The target was a bacterial two-component system response regulator.

Target sequence: MDRERGSVLLVEDDPNDVALTQRAFERAGLANPLQIVNDGEQAIAYLAGEGPYTDRRRHPLPILVLLDLKLPRRSGFDVLGWVRGVPEVRRLPVVVLTSSAQSPDINRAYDAGANSYLVKPVAFEHLLALVRTLGLYWITTNEGPTLSVRA

Starting binder: SRERAERMVERFVRFMREQAAPRDGNVEVYIEEVERRAERLTIRELLFMIQGALLSAAAGDPELLERAERLLAELARD

Computed backbone of the complex, before any changes:
């Protein structure tokens, strides 16, 4: 129950992709709240509990981060590097969810500590399938050891 | 455990090379990353990584996506 209610942080600057992802979560029936930030600085502030995100009741630490690499100002690579360098969040699962299928980006993301790399599909039905398979993973983990150990 | 992880990697690699390779030029990059890391990952972490690779390789191809989802369900069961 509590793991199904654990939040997912979506780091995405494109409002169309935010809307599609929100709809995919709803259609997949995932109960997890989706917290949204729109650039790398906001992502870091959220995870650090700084600025507008100091109230952890309103902005709980997520159990999973969905991270686009293509972000303004600070790239998704910068966010990933920061997460892995901060003891309180360094074990946080990070899935790269990005339009880039370039092999150097894939290699770099895994070298920087990404747990998974998902290339965004072009159709809603494919995005829905991606979200459902993420849900399957979390449903399975609800009956086994949890990944959520964050401050 | 280790035997399960080895079987998971074997099935993943076979799927990628036999079914995904005609459609995705990055298949070998995904395989390389999984093989490089598999021994250091728990079963859950390995499944999580394989999920991303399979779904990415199948993006844009509904039939391949369906087969990838079936493989993922099988790997998650055992």
């Amino acid at each position: 129950m509590d793991r199904e209610r654990g939040s997912v942080l979506l780091v995405e600057d494109d409002p169309n992709d935010v809307a599609l992802t929100q709809r995919a979560f709803e259609r997949a029936g995932l109960a997890n709240p989706l917290q949204i930030v729109n650039d790398g600085e906001q992502a870091i502030a959220y995870l650090a509990g700084e600025g507008p995100y100091t109230d952890r009741r309103r902005h709980p630490l997520p159990i999973l981060v969905l991270l686009d690499l293509k972000l303004p100002r600070r790239s998704g690579f910068d966010v990933l590097g920061w997460v892995r360098g901060v003891p309180e969040v360094r074990r946080l699962p990070v899935v790269v969810l990005t339009s880039s299928a370039q092999s150097p980006d894939i290699n770099r993301a895994y070298d920087a500590g990404a747990n998974s790399y998902l290339v965004k599909p072009v159709a809603f039905e494919h995005l829905l399938a991606l979200v459902r398979t993420l849900g399957l993973y979390w449903i399975t983990t609800n009956e086994g050891p949890t990944l959520s150990v964050r401050a | 455990s280790r035997e399960r992880a080895e079987r998971m990697v074997e099935r993943f690699v076979r799927f990628m090379r036999e079914q995904a390779a005609p459609r995705d030029g990055n298949v070998e990059v995904y395989i390389e990353e999984v093989e490089r890391r598999a021994e250091r990952l728990t079963i859950r972490e390995l499944l999580f990584m394989i999920q991303g690779a399979l779904l990415s390789a199948a993006a844009g191809d509904p039939e391949l996506l369906e087969r990838a989802e079936r493989l993922l369900a099988e790997l998650a069961r055992d």

All structures and binding outcomes here were predicted by computation, and none has been measured.

## Variant 1: Asn26→Gln + Ala53→Met

The binder's Asn26 hydrogen-bonded to the backbone of target Ala101 and packed against Ile106, while its Ala53 grazed target Tyr117. Once both mutations were in, predicted affinity was far lower, and the starting binder remained the working design. No reliable binding mode emerged. The longer glutamine may have overshot its partner, or methionine may have crowded the interface.

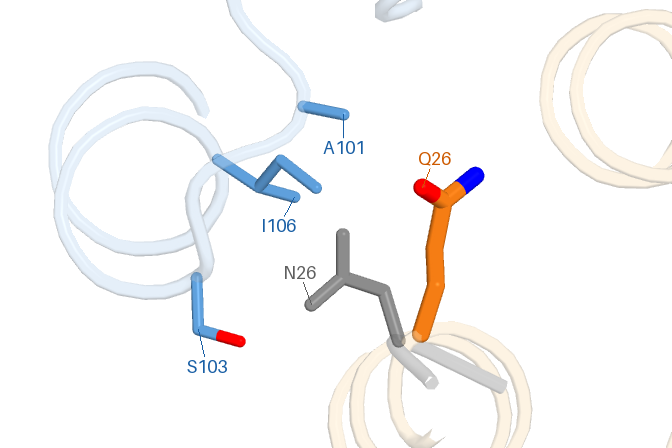
Asn26→Gln near target Ala101, Ser103 and Ile106, with the old side chain gray, the new one orange and target residues blue. The close-ups each come from a single predicted structure, whose polar contacts are dashed; the description keeps to bonds found in a majority of the models.

## Variant 2: Tyr30→Glu + Glu32→His

Tyr30 rested against target Ile106, and Glu32 only brushed target Asn107. There was reason to expect much weaker binding from this pair, which was dropped. The complex could not be modelled with confidence, plausibly because a charged carboxylate is a poor substitute for a ring beside isoleucine.

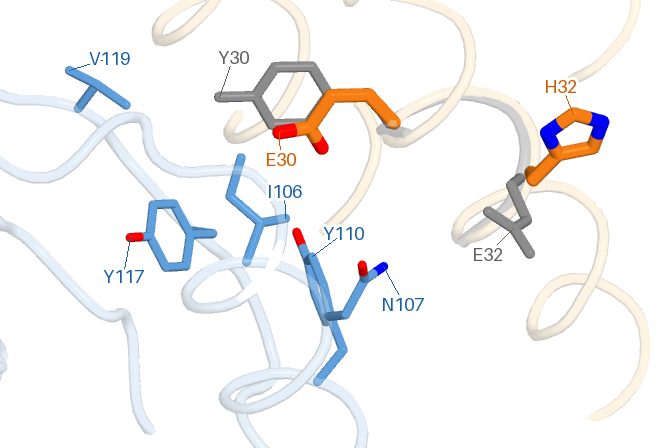
Tyr30→Glu + Glu32→His, overlaid on the earlier pose, near target Ile106, Asn107 and Tyr117.

## Variant 3: Ala53→Gln + Gly60→Ala

Ala53 and Gly60 lightly touched target Tyr117 and His126, respectively. Adding these mutations was predicted to weaken binding greatly, so neither was kept. Gln53 packed and hydrogen-bonded with target Tyr110, Ala60 stayed marginal, and binder Arg44 left target Thr141. These contacts hardly explain the drop, though position 53 may lack room or the loop may need glycine's flexibility.

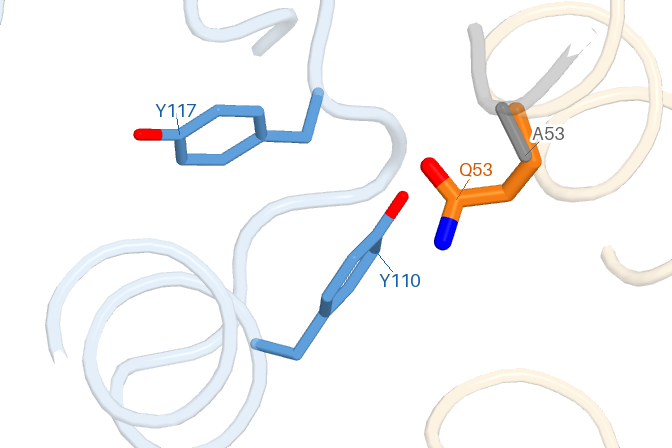
Ala53→Gln beside target Tyr110 and Tyr117.

## Variant 4: Asn26→Ser + Arg37→Trp

Asn26 held the target's Ala101 backbone, and Arg37 lay on target Tyr110 while forming a salt bridge with Asp111. For predicted binding, the pair was very harmful and was discarded. No dependable pose was found. Serine may have been too short for the hydrogen bond, and tryptophan could not supply arginine's charge.

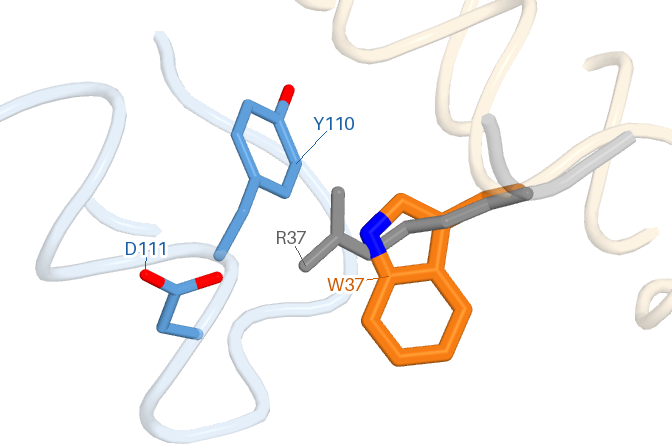
Arg37→Trp, overlaid on the earlier pose, beside target Tyr110 and Asp111.

## Variant 5: Arg44→Leu + Leu72→His

Arg44 packed against target Thr141, and Leu72 against target Thr133. In this variant, modelled recognition was far poorer than in the working design, which stood. Leu44's backbone bonded to target Tyr137, but His72 only skimmed Thr133 and Tyr137. Despite new packing elsewhere, binder Glu33 and Arg37 lost their polar links to target Asn107 and Asp111, suggesting a disturbance across the interface.

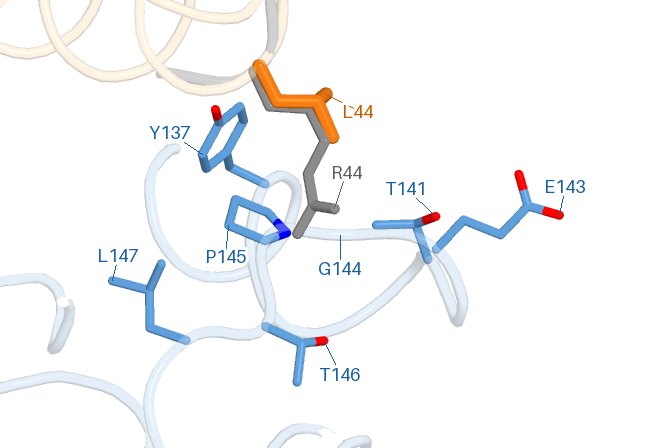
Arg44→Leu near target Tyr137 and Thr141.

## Variant 6: Arg44→Phe + Ser56→Trp

Arg44 leaned on target Thr141, while Ser56 hydrogen-bonded to the backbone of target Tyr117 and Val119. Given these mutations, computed binding dropped sharply, and both were rejected. The binder had no credible placement. Tryptophan probably could not fit where a small hydroxyl met the target's strand, although its effect was not isolated.

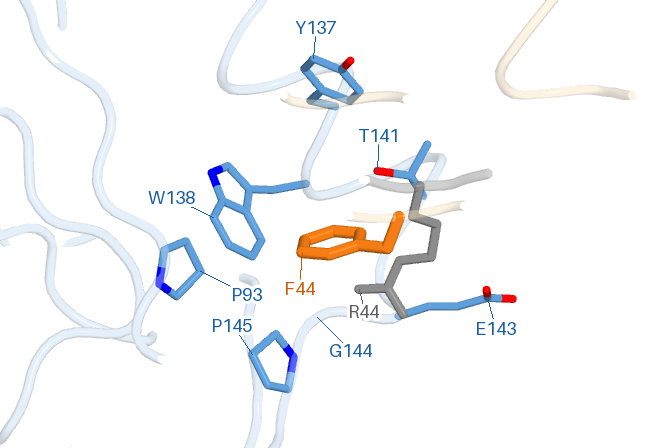
Arg44→Phe near target Tyr137, Trp138 and Thr141.

## Variant 7: Leu55→Trp + Glu69→Gly

Leu55 packed against target Leu130 and Thr133, and Glu69 grazed target Ala129 and Thr133. With both replaced, predicted affinity was lower, leaving the working design unchanged. Trp55 retained only Leu130, Gly69 made no lasting contact, and Arg44 lost target Thr141. The bulky ring may have fitted less well, and glycine may have loosened its helix.

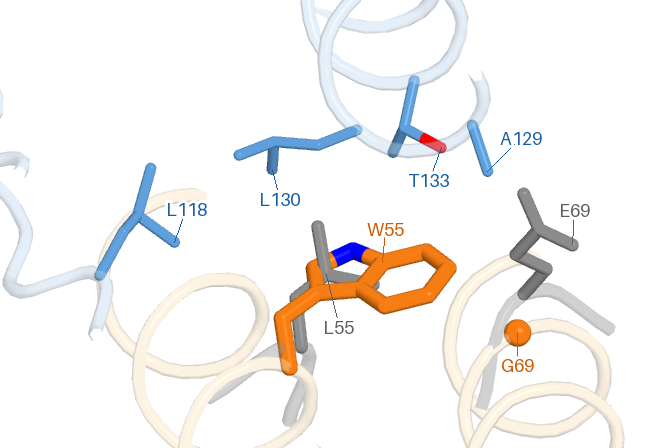
Leu55→Trp + Glu69→Gly near target Leu118, Ala129, Leu130 and Thr133.

## Variant 8: Gln51→His

Gln51 hydrogen-bonded to the side chain and backbone of target Thr133 and packed against Thr133 and Leu134. There was reason to expect stronger binding from this mutation, and it entered the working design. His51 kept that packing and a hydrogen bond to Thr133 while also reaching target Leu118. Its flat, polar ring apparently suited this largely hydrophobic site, outweighing the lost Thr133 backbone bond and the packing lost by binder Arg44 and Leu55.

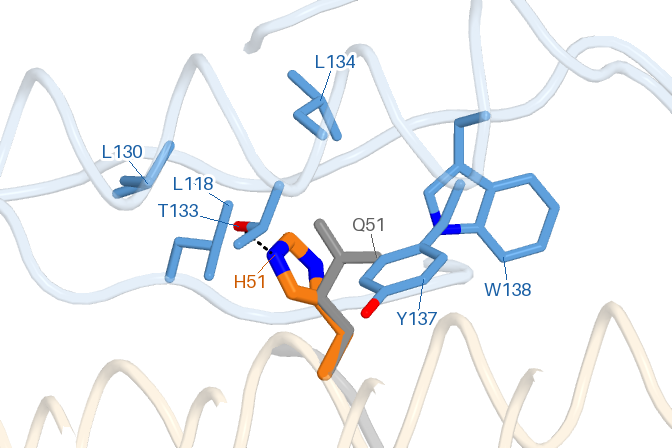
Gln51→His among target Leu118, Thr133 and Leu134.

## Variant 9: Asn26→Gln + Arg36→Trp

Asn26 bonded to the target's Ala101 backbone, and Arg36 formed a salt bridge with target Asp111. Adding the pair was expected to make binding much weaker, so it was set aside. The pose was unreliable, as whenever Asn26 had been replaced. That suggested a need for asparagine, but the missing salt bridge could equally have been responsible.

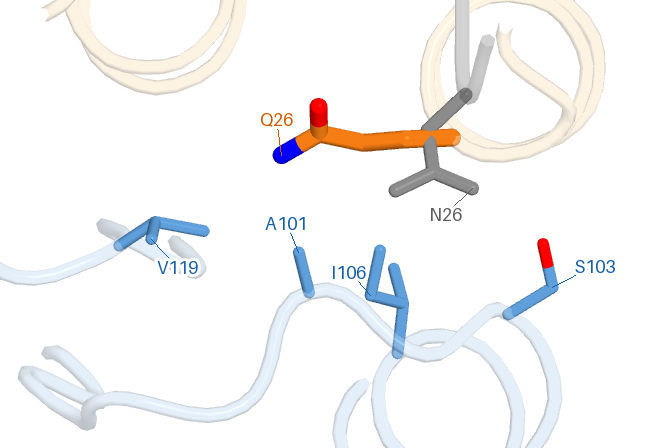
Asn26→Gln near target Ala101, Ser103 and Ile106.

## Variant 10: Val29→Thr + Phe48→Met

Val29 packed against target Ser103 and Ile106. Phe48 touched target Val95, Asn115, Ser116, Leu134 and Trp138, with its backbone bonded to Ser116. For predicted binding, the pair was beneficial, and both were carried forward.

Thr29, similar in shape to valine, kept the packing and added a hydrogen bond to Ser103. Met48 kept the backbone bond and packed against target Pro93, Asn115 and Trp138. The added hydroxyl, the more flexible hydrophobic side chain, or both may have helped.

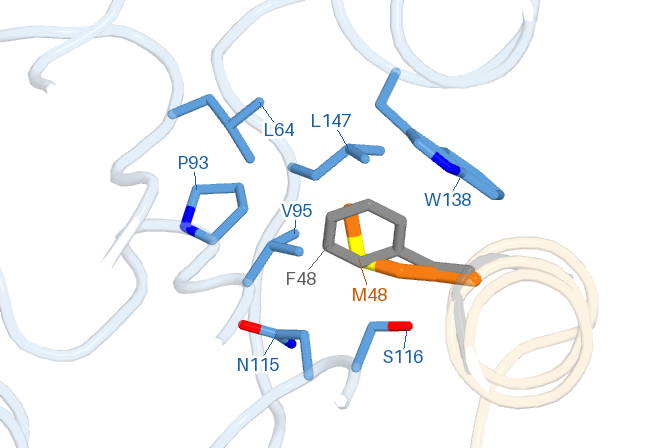
Phe48→Met near target Pro93, Val95, Asn115, Ser116 and Trp138.

## Variant 11: Met48→Gln + Pro62→Val

Met48 lay against target Pro93, Asn115 and Trp138, while Pro62 now only brushed target His126. In this variant, predicted recognition roughly equalled that of the working design, which was retained. Gln48 kept its Trp138 packing and backbone bond to Ser116, and bonded to the target's Tyr137 backbone. Val62 remained peripheral. Binder Leu47 and His51 shifted from Trp138 to Tyr137, so gains and losses seemingly cancelled.

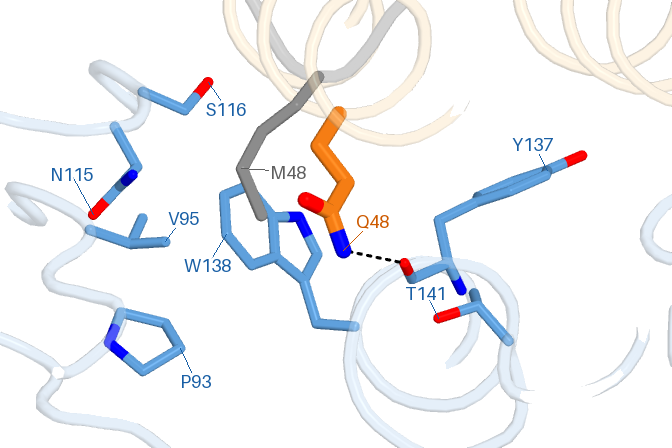
Met48→Gln near target Pro93, Ser116, Tyr137 and Trp138.

## Variant 12: Tyr30→Arg + Gly52→Asp

Tyr30 packed against target Ile106 and Tyr117 and bonded to the latter's backbone, while Gly52's backbone bonded to target Ser116. Given these mutations, modelled binding fell steeply, and neither was adopted. No convincing complex formed. Aspartate probably crowded a close approach to the strand, and position 30 had again traded a ring for a charge.

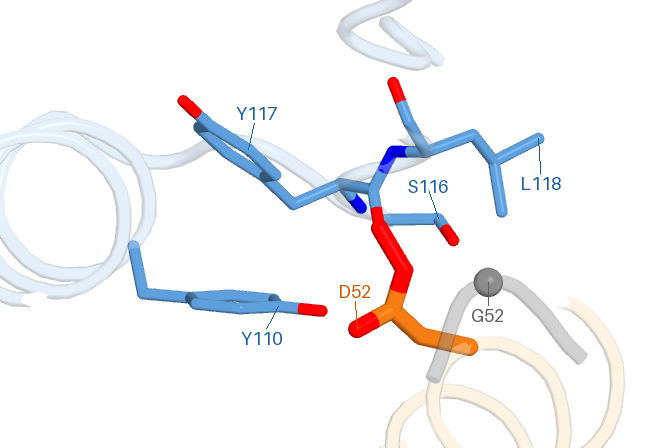
Gly52→Asp near target Ser116, Tyr117 and Leu118.

## Variant 13: Arg37→Ala + Glu45→Asp

Arg37 packed against target Tyr110, bonded to its backbone and paired with Asp111, whereas Glu45 had no stable partner. Once both were changed, expected affinity was lower, and the working design stayed. Ala37 lost those contacts, and Asp45 merely grazed target Asn115. Removing arginine's reach and charge was the likelier cause.

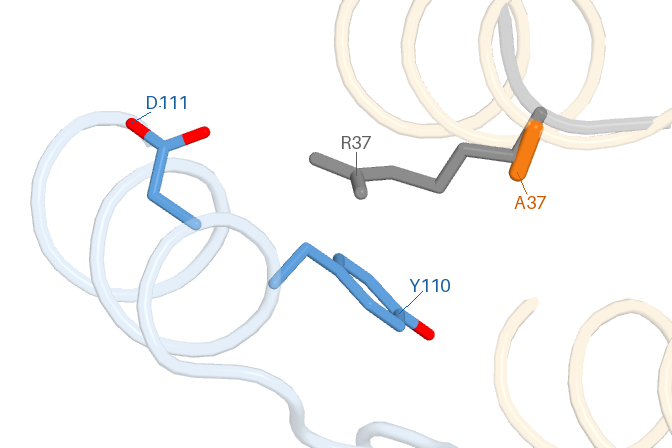
Arg37→Ala beside target Tyr110 and Asp111.

## Variant 14: Arg40→Phe + Arg44→Tyr

Arg40 made no persistent contact, and Arg44 hydrogen-bonded to the backbone of target Tyr137. There was reason to expect little change in binding, and the pair was not taken up. Phe40 stayed out of contact, Tyr44 packed against target Thr141, and binder Met49 gained a backbone bond with target Asn115. This tolerance of a ring at 44 pointed to Ser56→Trp as the main problem in variant 6.

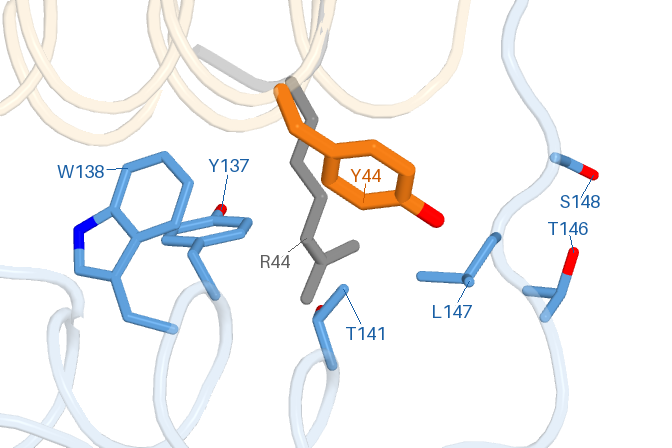
Arg44→Tyr near target Tyr137, Trp138 and Thr141.

## Variant 15: Gly60→Pro + Ala73→Gln

Gly60's backbone hydrogen-bonded to target His126, and Ala73 lightly touched target Tyr137. Adding these mutations was predicted to make binding far weaker, so they were abandoned. Pro60 only grazed His126, Gln73 had no steady partner, and the binder shifted, separating Glu33 and Arg37 from target Asn107, Tyr110 and Asp111. Proline, rigid and lacking a backbone NH, may have distorted the loop.

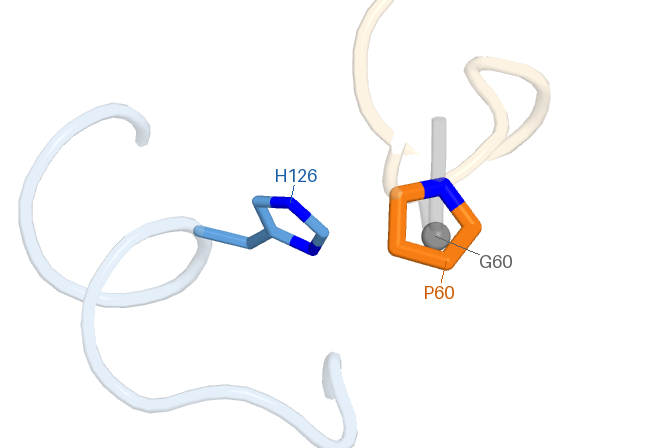
Gly60→Pro beside target His126.

## Variant 16: Tyr30→Trp + Ala59→Arg

Tyr30 contacted target Ile106 and Tyr117, including the Tyr117 backbone, while Ala59 brushed target His126. For computed binding, the pair was beneficial and joined the working design. Trp30 gave up the hydrogen bond but extended its packing to target Val119. Arg59 lay along target Val119 and Pro121 with its backbone bonded to His126, against which binder Pro62 also packed. Both larger side chains plausibly covered more nonpolar surface, though their contributions were not separated.

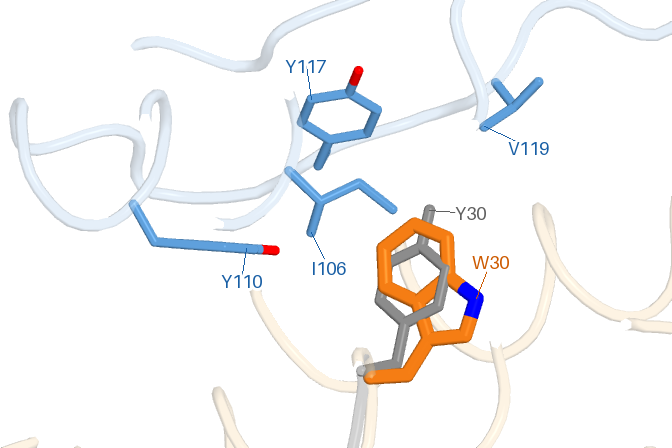
Tyr30→Trp near target Ile106, Tyr117 and Val119.

## The resulting binder

The best design carried Val29→Thr + Tyr30→Trp + Phe48→Met + Gln51→His + Ala59→Arg. It was predicted to bind far better than the starting binder, with a confidently modelled interface.

Final sequence: SRERAERMVERFVRFMREQAAPRDGNVETWIEEVERRAERLTIRELLMMIHGALLSAARGDPELLERAERLLAELARD

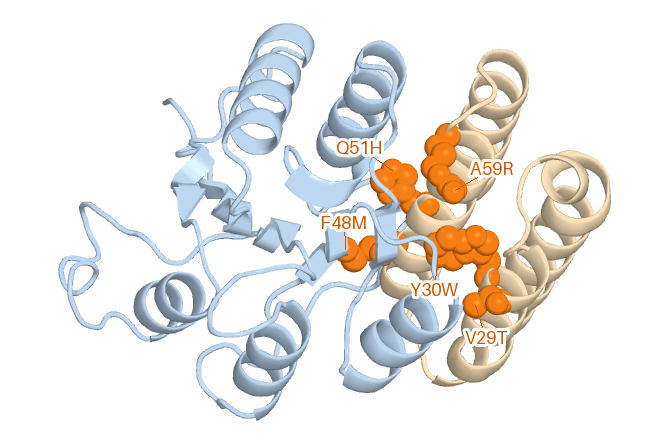
The final complex, with the target pale blue, the binder pale orange and side chains differing from the start as orange spheres.

## What this target wants

Along the target helix from Ser103 to Asp111, the predictions favored Asn26 and Thr29 for hydrogen bonds, an aromatic residue at 30 against Ile106, Glu33 facing Asn107, and Arg36 and Arg37 opposite Asp111. Against the target strand from Ser116 to Val119, they favored small residues, namely Gly52, Ala53 and Ser56.

The binder's His51, placed among target Leu118, Thr133 and Leu134, was the only mutation whose predicted benefit was isolated. Nearby, the models favored a flexible methionine at 48, with glutamine tolerated, and leucines at 55 and 72. Arg59 and Gly60 suited the edge by target Pro121 and His126, while binder positions 40, 44 and 62 appeared more permissive.

The predictions argued against charge at 30, bulk at 52, 53, 55 or 56, and replacing Asn26, Gly60 or the arginines facing Asp111. Each of these cautions came from paired mutations, so the blame on any single position remains an inference.